# An antibody Fv against a Bacteroidales PqqD family protein

The surface this Fv covered on its target, a PqqD family protein from Bacteroidales, was largely helical, with acidic side chains set among hydrophobic ones and with loops and a short stretch of strand alongside. All the structures and outcomes described here were computed, and none was measured.

Target sequence: MKIKEGYKIRNIAGEHVIVSIGTLNVNLTKVVSLNPSSVWLWEQLSGTEFDAGRVADLLTEHYEVERPTALADAETWIAQLRKAELIEE

Starting Fv: VH: QVQLVQSGAEVKKPGASVKVSCKGSGYDFSVRYIHWVRQAPGQRLEWIGEIFPKSGVTKYNQKFKGRVTLTVDISASTAYMELSSLRSEDTAVYYCARGTGILPPPELDIWGQGTLVTVSS VL: DVVMTQSPLSLPVTPGEPASISCRSSQSLDDSKILSTLNWYLQKPGQSPQLLIYGISKRASGVPDRFSGSGSGTDFTLKISRVEAEDVGVYYCMQGRNRRLTFGQGTKVEIK

Predicted complex (target, then binder):
């Protein structure tokens, strides 16, 4: 899977939000707020192909977390992005 | 609408067990943590543990390890907390809550209505 | 365990006036290898807790902008710029270092 092209993280008043670049308004009216881990994951994975295993690997390398927990968190993160229609399968 | 709906109040004797249910609706139950938190009368909130439904991976507060078991039934979108060897100090309201954060810690954004468990002789 | 200590434990306020609640942790929450955060919850009378603030300073969905959080290290603050009658209840801070969640004692906010 990939993060869809044409989206960018903006820091607006301390909130990290995903905004659409160069498309008519549909995604500019859909504000998705990201926590620091989500921002970091987006930055590592944007422009790449990945799966839940790759996300879990990044989490276990960057944070003090056991792999079963990292994989669970990876699946949660991916599901959130899918619900927001930010994933290209 | 996202909801967590818990089973009803229970009265138990010391030494018994209790199993509280927590049914989730309005979201993908399988990929969001369920946490359990209790509140004894006049006391602070106390975290019991967490479960990730899809994998069944759990983490427990060591205070309760050996007495608490967290499980899920994904097909029923329901989480369960079983607490054994009940004592009078286990009298509390027990909450389930959905976790929203990616590491760490989870944000507990949706809470069940609570289940009163009374342990008395 | 990280012990969370709130002050004051009881906070009577007049509607329209500001309120401030302190939360202190027994360990610094700034560890760069163990990502920690500080959340605030409100438990209104007869209700379940609800998330107000996450990540120290970020308001949860639907939370009015009169609520703000700040802090770092071991010292954290929740502020209500102008208290309204609907703001009564018990406020809890929570930390989750290493996915081991601990709560403060609670601060009961009441209209005097």
């Amino acid at each position: 899977m990939k993060i869809k092209e044409g989206y960018k993280i903006r820091n607006i008043a301390g909130e990290h939000v995903i905004v659409s670049i160069g498309t008519l308004n549909v995604n500019l009216t859909k504000v998705v707020s990201l926590n620091p881990s989500s921002v970091w994951l987006w930055e590592q994975l944007s422009g790449t192909e990945f799966d839940a295993g790759r996300v879990a690997d990044l989490l276990t390398e960057h944070y003090e977390v056991e792999r079963p927990t990292a994989l669970a968190d990876a699946e949660t993160w991916i599901a959130q992005l899918r619900k927001a229609e930010l994933i290209e399968e | 609408q996202v909801q967590l709906v818990q089973s009803g109040a229970e009265v138990k004797k010391p030494g018994a067990s209790v199993k509280v249910s927590c049914k989730g609706s309005g979201y993908d139950f399988s990929v969001r943590y369920i946490h359990w938190v209790r509140q004894a009368p006049g006391q602070r909130l106390e975290w019991i543990g967490e479960i990730f439904p899809k994998s069944g991976v759990t983490k427990y507060n060591q205070k309760f390890k050996g007495r608490v078991t967290l499980t899920v039934d994904i097909s029923a979108s329901t989480a369960y907390m079983e607490l054994s060897s009940l004592r009078s100090e286990d009298t509390a309201v027990y909450y389930c809550a959905r976790g929203t954060g990616i590491l760490p810690p989870p944000e507990l954004d949706i809470w069940g209505q609570g289940t009163l468990v009374t342990v008395s002789s | 365990d990280v012990v969370m200590t709130q002050s004051p434990l009881s906070l009577p306020v007049t509607p329209g006036e500001p309120a401030s609640i302190s939360c202190r942790s027994s360990q610094s929450l700034d560890d760069s290898k163990i990502l920690s955060t500080l959340n605030w919850y409100l438990q209104k009378p007869g209700q379940s807790p609800q998330l107000l603030i996450y990540g120290i300073s970020k308001r949860a969905s639907g939370v009015p902008d009169r609520f703000s959080g700040s802090g770092s290290g071991t010292d954290f603050t929740l502020k209500i710029s102008r208290v309204e009658a609907e703001d009564v209840g018990v406020y809890y801070c929570m930390q989750g270092r290493n996915r081991r969640l601990t709560f403060g004692q609670g601060t009961k906010v009441e209209i005097k």

Binder residues carry HC or LC for the heavy or light chain, and unprefixed residues belong to the target. Numbering runs sequentially along each chain and follows no antibody scheme. Each candidate was built from, and compared with, the best design so far, called the reference.

## The light-chain loops and the helical face

Computationally, the binder carrying LC Lys33→Pro bound less favorably than the reference, here the starting Fv. This CDR-L1 lysine only grazed Tyr63 and Glu64. The candidate could not be placed reliably, so the cause was uncertain, although the lysine's charge may have suited the acidic Glu64.

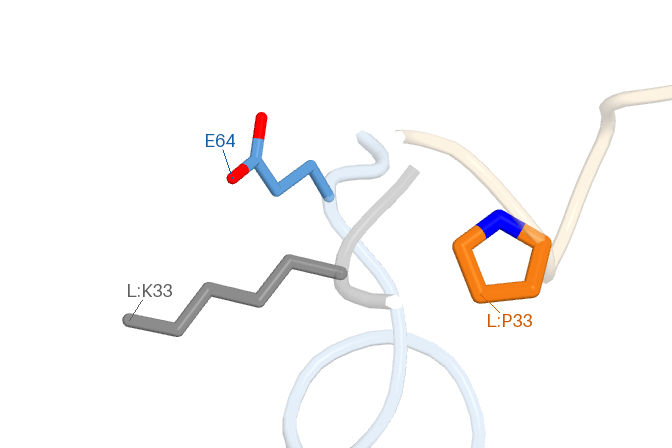
LC Lys33→Pro is overlaid on the reference pose near Glu64, with the old side chain gray, the new one orange and the target blue. These views use one predicted model apiece and draw its polar contacts as dashes; the description keeps to bonds found in a majority of the models.

HC Val31→Ala + HC Leu103→Ile gave a weaker predicted binder. In CDR-H1, the valine had rested against Ala79, its backbone hydrogen-bonded to Thr76. In CDR-H3, the leucine had touched Val65, its backbone bonded to Ser37. Either hydrophobic fit might have suffered, but without a trustworthy model this pair could not show which.

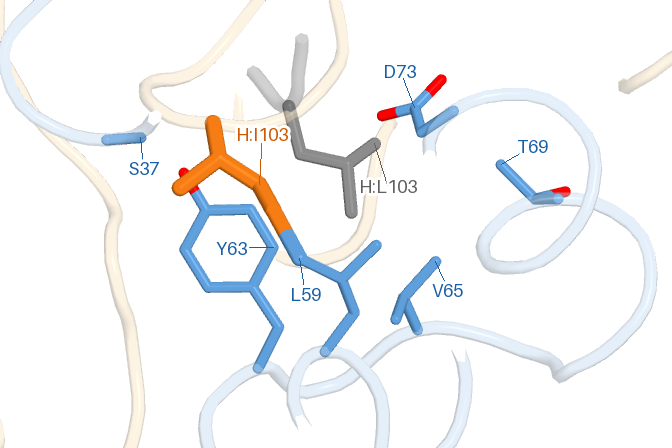
HC Leu103→Ile is shown among Ser37, Leu59, Tyr63, Val65, Thr69 and Asp73.

After LC Arg99→Tyr, predicted binding deteriorated. The CDR-L3 arginine had formed a salt bridge with Asp73. The tyrosine's position was uncertain, but a neutral ring cannot supply that charge pairing, which was the likely cost.

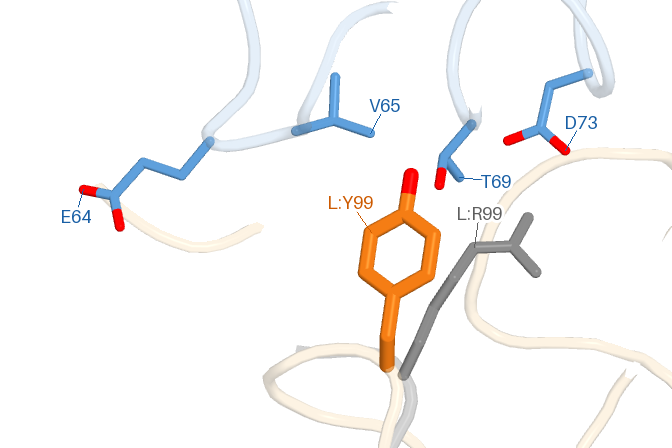
LC Arg99→Tyr is overlaid on the reference pose with Glu64, Val65, Thr69 and Asp73.

LC Lys33→Ser was expected to compromise binding, and it yielded no dependable structure. Serine lacks proline's backbone restrictions, so the two results together suggested that the lysine's reach or charge mattered beside Tyr63 and Glu64.

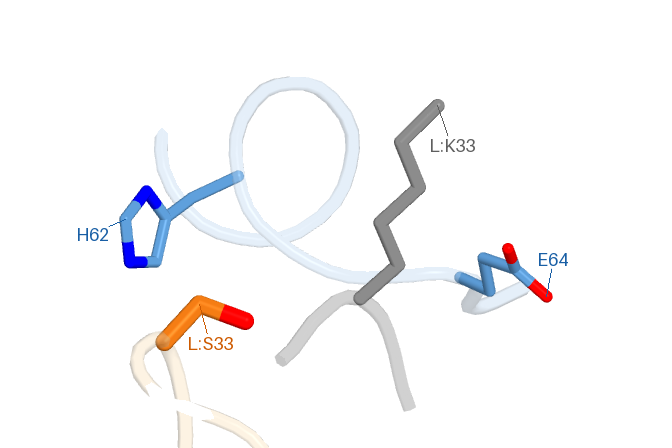
LC Lys33→Ser is overlaid on the reference pose near His62 and Glu64.

The HC Phe52→Trp candidate was predicted to bind worse. The CDR-H2 phenylalanine had lain against Ala72, whose small side chain lets a ring approach the helix closely. The larger indole may have fitted poorly, though its placement was unresolved.

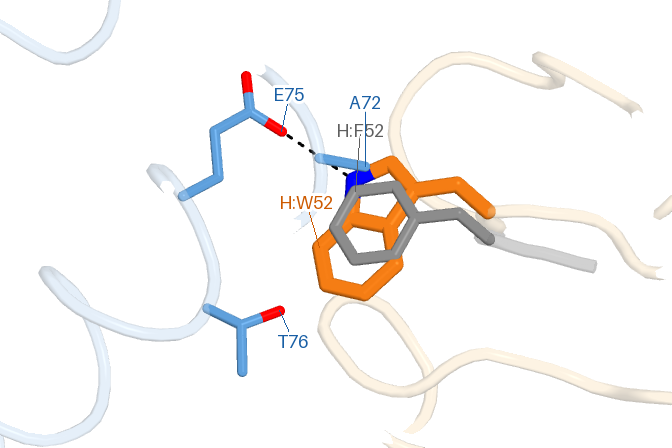
HC Phe52→Trp is shown beside Ala72, Glu75 and Thr76.

In the calculations, the binder carrying LC Leu35→Ile bound comparably to the reference, which stayed unchanged. The CDR-L1 leucine had leaned on Tyr63. An equally sized hydrophobe could plausibly do the same, but the model was too uncertain to confirm it.

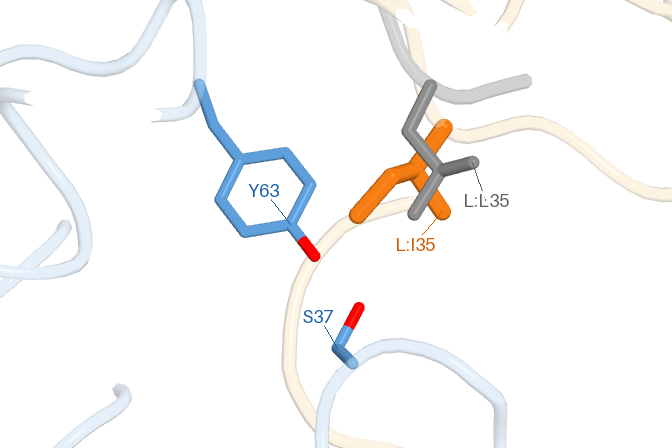
LC Leu35→Ile is shown with Ser37 and Tyr63.

HC Val31→Tyr made for a weaker predicted binder. The compact valine had met Ala79 on the helix, and a phenol ring may have been too bulky there. No reliable geometry was available to check this.

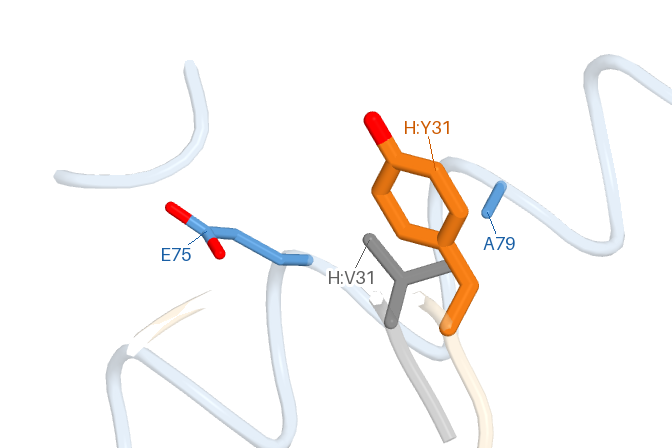
HC Val31→Tyr is shown near Glu75 and Ala79.

With LC Lys33→Ile, computed binding declined, and the complex was again poorly defined. A cyclic, a small polar and a hydrophobic residue had now all fallen short. Each removed a positive charge near Glu64, a plausible common cause that the lysine's faint contacts could not establish.

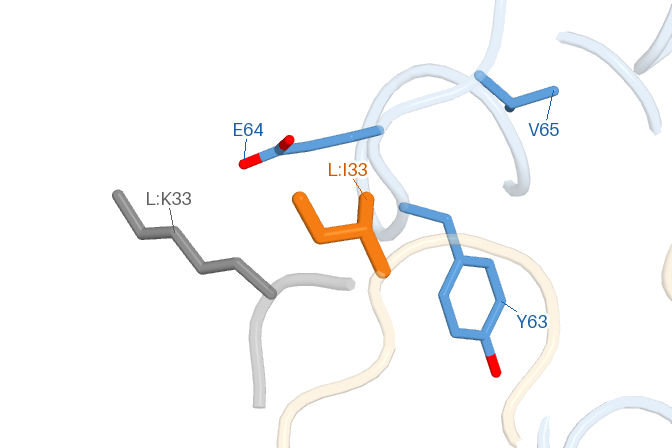
LC Lys33→Ile is overlaid on the reference pose beside Tyr63, Glu64 and Val65.

## CDR-H3 and the surrounding rim

HC Leu103→Lys was expected to impair binding. It put a charge where leucine had made a nonpolar contact with Val65. The lysine could not be located with confidence, but the cost of stripping water from its amine would be a reasonable explanation.

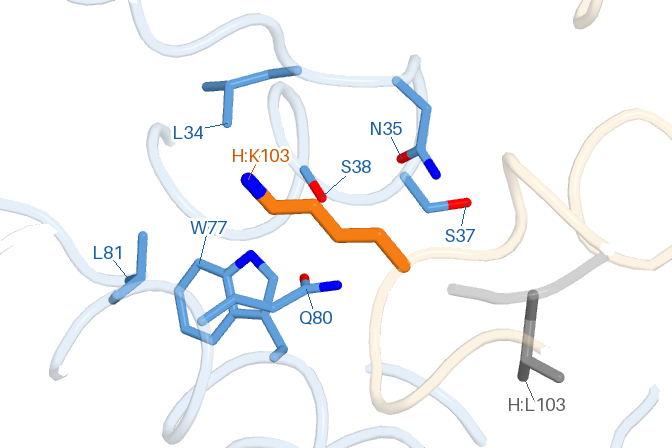
HC Leu103→Lys is overlaid on the reference pose with Leu34, Asn35, Ser37, Ser38, Trp77, Gln80 and Leu81.

The HC Thr100→Tyr + LC Lys58→His candidate was predicted to bind about as well as the reference and was not carried forward. The tyrosine lay against Thr76 and Gln80, replacing the threonine's backbone hydrogen bond to Gln80, while the CDR-L2 histidine kept the lysine's contact with Glu15.

Nearby, HC Ile102 gained a backbone bond to Asp73 but left Trp77. HC Leu103 lost Val65 and exchanged its backbone bond to Ser37 for simple packing. These gains and losses may have roughly cancelled.

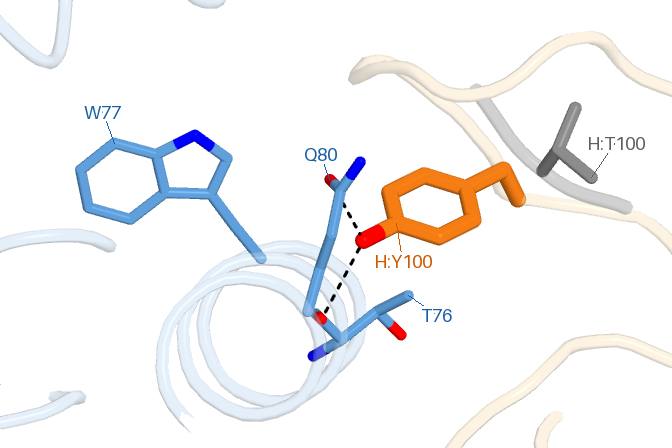
HC Thr100→Tyr is shown with Thr76, Trp77 and Gln80.

Computationally, the binder carrying HC Val31→Lys compared unfavorably with the reference. Although Glu75 was close by, no credible structure emerged to support a salt bridge. A long, flexible side chain probably substituted poorly for the valine against Ala79.

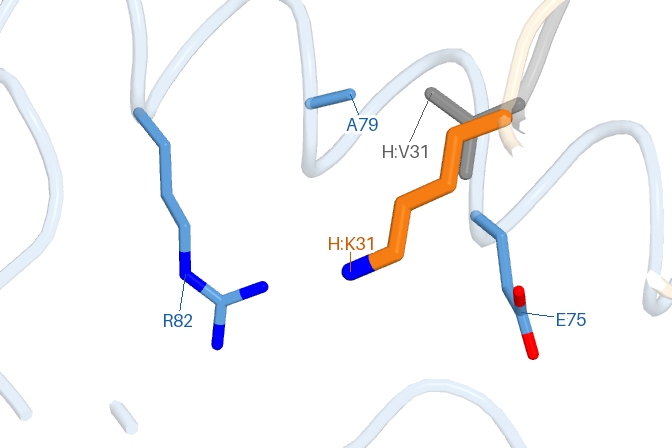
HC Val31→Lys is shown near Glu75, Ala79 and Arg82.

LC Ile34→Tyr gave a comparable predicted binder, so the isoleucine stayed. From CDR-L1, both side chains rested against Glu64. The ring and hydroxyl found no additional partner, which may be why the extra size made little difference.

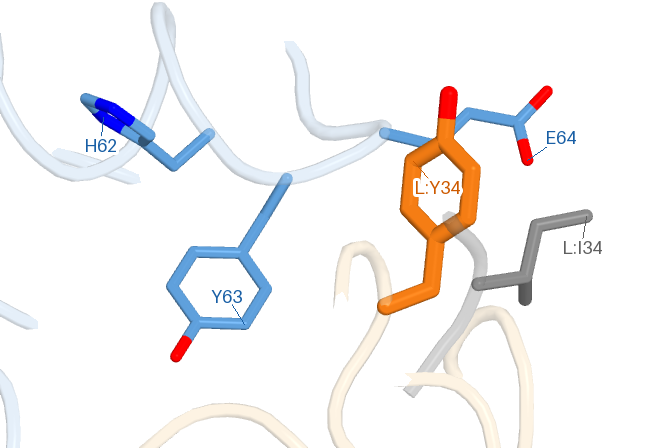
LC Ile34→Tyr is shown beside His62, Tyr63 and Glu64.

## CDR-H1 and CDR-H2 along the helix

After HC Val31→Ala alone, predicted binding worsened. This mutation could therefore have accounted for the earlier paired result, leaving the effect of HC Leu103→Ile unknown. The alanine's contacts were unresolved, but with smaller, aromatic and charged replacements all disfavored, the surface at Ala79 seemed to suit a valine-sized hydrophobe.

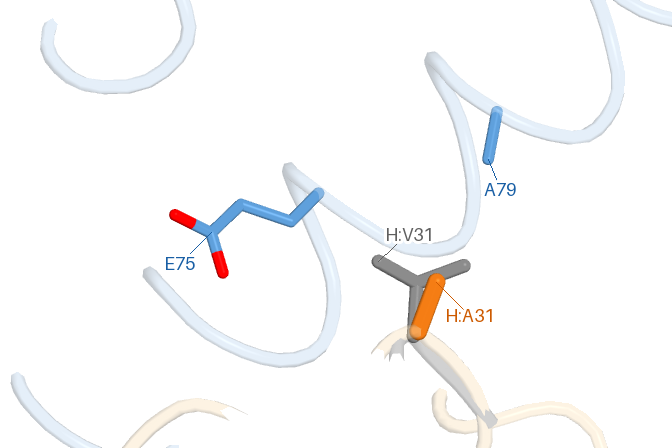
HC Val31→Ala is overlaid on the reference pose near Glu75 and Ala79.

The HC Arg32→Phe candidate was predicted to bind far better and became the reference. Where the arginine had only brushed Thr76 and Gln80, the phenyl ring settled across Thr76, Ala79 and Gln80. These residues span adjacent helical turns, and their methyl and methylene groups probably made a better seat for a flat nonpolar ring than for a mobile, charged chain.

CDR-H3 also gained backbone hydrogen bonds, from HC Ile102 to Asn35 and from HC Leu103 to Asp73. Part of the benefit may thus have come from better seating of the neighboring loop.

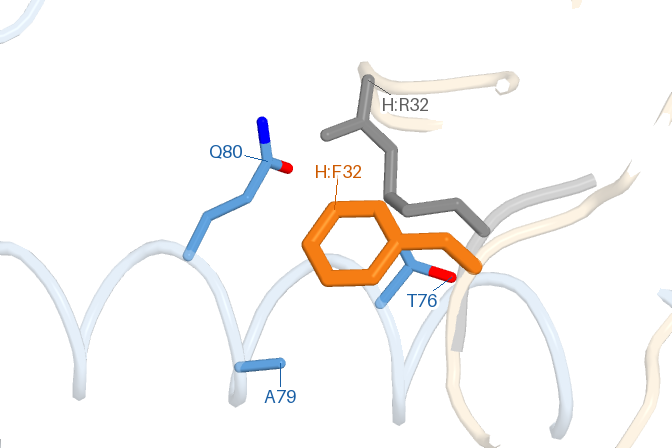
HC Arg32→Phe is shown with Thr76, Ala79 and Gln80.

In the calculations, the binder carrying HC Phe52→Tyr bound less favorably than this new reference. Both rings contacted Ala72 and Glu75, and the hydroxyl added a hydrogen bond to Glu75, but HC Tyr33 lost its bond to Asp73. Since tryptophan had also fared worse, enlarging this ring may have disturbed the local fit by more than a new bond could repay.

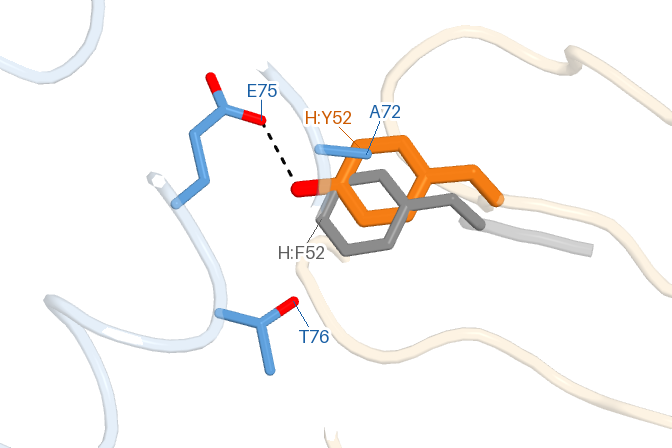
HC Phe52→Tyr is shown beside Ala72, Glu75 and Thr76.

## CDR-L2 at the strand and CDR-H1 at Asp73

LC Lys58→Asn produced a stronger predicted binder and was carried forward. The lysine had lain against Glu15 and hydrogen-bonded to the Leu34 backbone, whereas the shorter asparagine bonded to the backbone of His16. The framework residue LC Tyr54 took over the bond to Leu34 and closed against Ser33 and Leu34. The gain may have owed as much to removing the long lysine as to adding the amide.

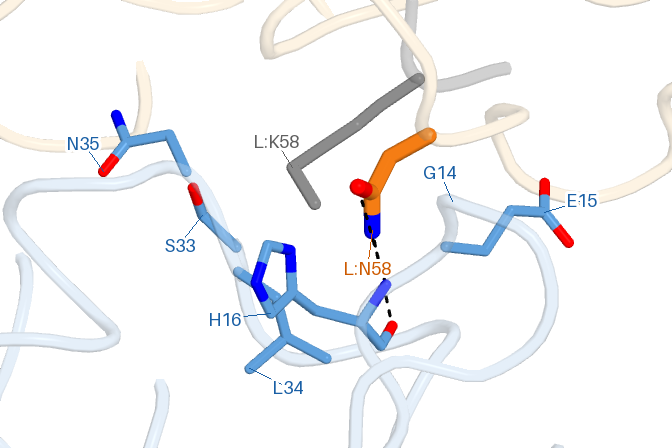
LC Lys58→Asn is shown among Gly14, Glu15, His16, Ser33, Leu34 and Asn35.

After HC Tyr33→Phe + LC Asn58→Pro, computed binding remained comparable, and neither mutation was kept. The phenylalanine stayed on Ala72 but had no hydroxyl for Asp73, while the proline gave up the His16 bond and only skimmed Glu15. HC Phe32 lost Ala79, and LC Tyr54 lost its Ser33 packing and its Leu34 bond.

In return, HC Phe52 met Glu75 and HC Val57 met Pro68. The contacts did not readily explain the tie, but it suggested that neither mutated residue's hydrogen bond was indispensable.

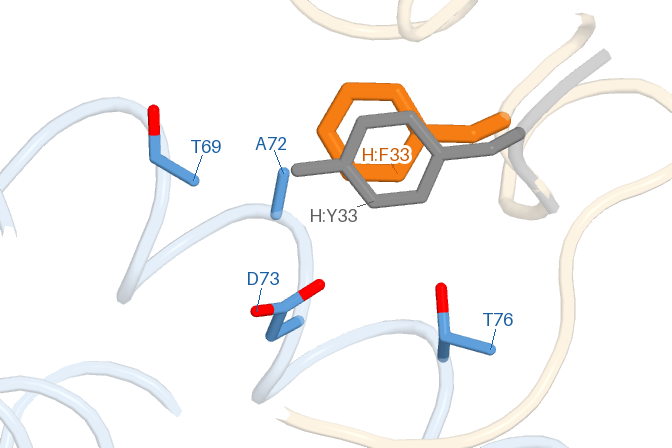
HC Tyr33→Phe is shown with Thr69, Ala72, Asp73 and Thr76.

HC Tyr33→Trp + LC Ser57→Gly was expected to improve binding, and both mutations were retained. Tryptophan, which combines a broad ring with an NH donor, preserved the Ala72 contact and the Asp73 hydrogen bond while also covering Thr69. The glycine surrendered the serine's bond to the Gly14 backbone and made only glancing contact with Gly14 and Glu15.

Elsewhere, HC Val57 reached Pro68 and LC Asn58 came to rest against His16. Broader aromatic packing, a more pliable CDR-L2 or both could have been responsible, since neither mutation was tried alone.

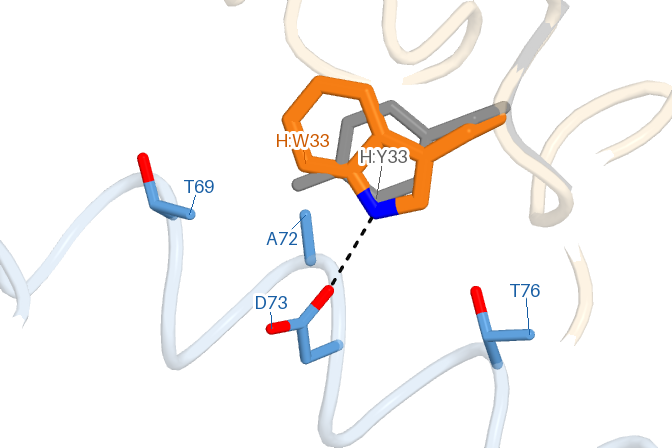
HC Tyr33→Trp is shown with Thr69, Ala72, Asp73 and Thr76.

## The whole interface

The best design overall carried HC Arg32→Phe + HC Tyr33→Trp + LC Ser57→Gly + LC Lys58→Asn. Its interface was modelled with confidence, and it was predicted to bind far better than the starting Fv.

Final Fv: VH: QVQLVQSGAEVKKPGASVKVSCKGSGYDFSVFWIHWVRQAPGQRLEWIGEIFPKSGVTKYNQKFKGRVTLTVDISASTAYMELSSLRSEDTAVYYCARGTGILPPPELDIWGQGTLVTVSS VL: DVVMTQSPLSLPVTPGEPASISCRSSQSLDDSKILSTLNWYLQKPGQSPQLLIYGIGNRASGVPDRFSGSGSGTDFTLKISRVEAEDVGVYYCMQGRNRRLTFGQGTKVEIK

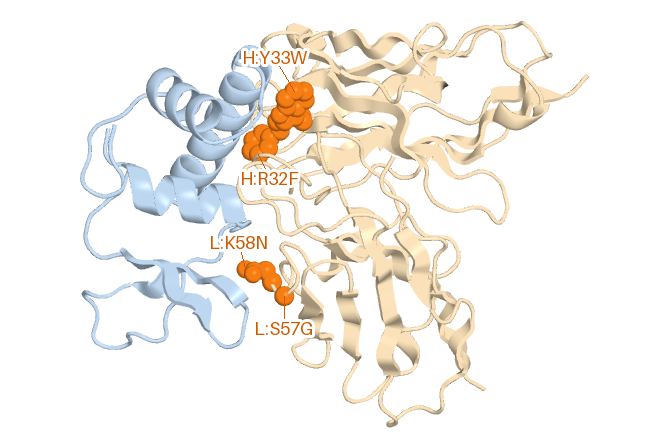
The final complex is shown with the target pale blue, the binder pale orange and the side chains that differ from the start as orange spheres.

Above all, the predictions favored aromatic rings along the target helix from Thr69 to Gln80. The clearest case was phenylalanine at HC 32, over Thr76, Ala79 and Gln80, joined by an aromatic at HC 33 (tryptophan in the best design) and phenylalanine at HC 52. Beside them, HC 31 did best as a compact valine.

In the final model, the aliphatic HC Ile102 and HC Leu103 together covered Leu41, Leu59, Tyr63, Val65 and Trp77, while LC Leu35 met Pro36, Ser37 and Tyr63. Positive side chains answered the target's acids, with LC Arg99 at Asp73, HC Lys54 at Glu75 and LC Arg59 at Glu15, though only the first was varied. At LC 58, the predictions preferred a short, neutral asparagine to lysine, so a nearby acid did not always call for a positive partner.

The predictions argued against resizing HC Val31, enlarging HC Phe52, putting a positive charge at HC 103, or removing one from LC 33 or LC 99.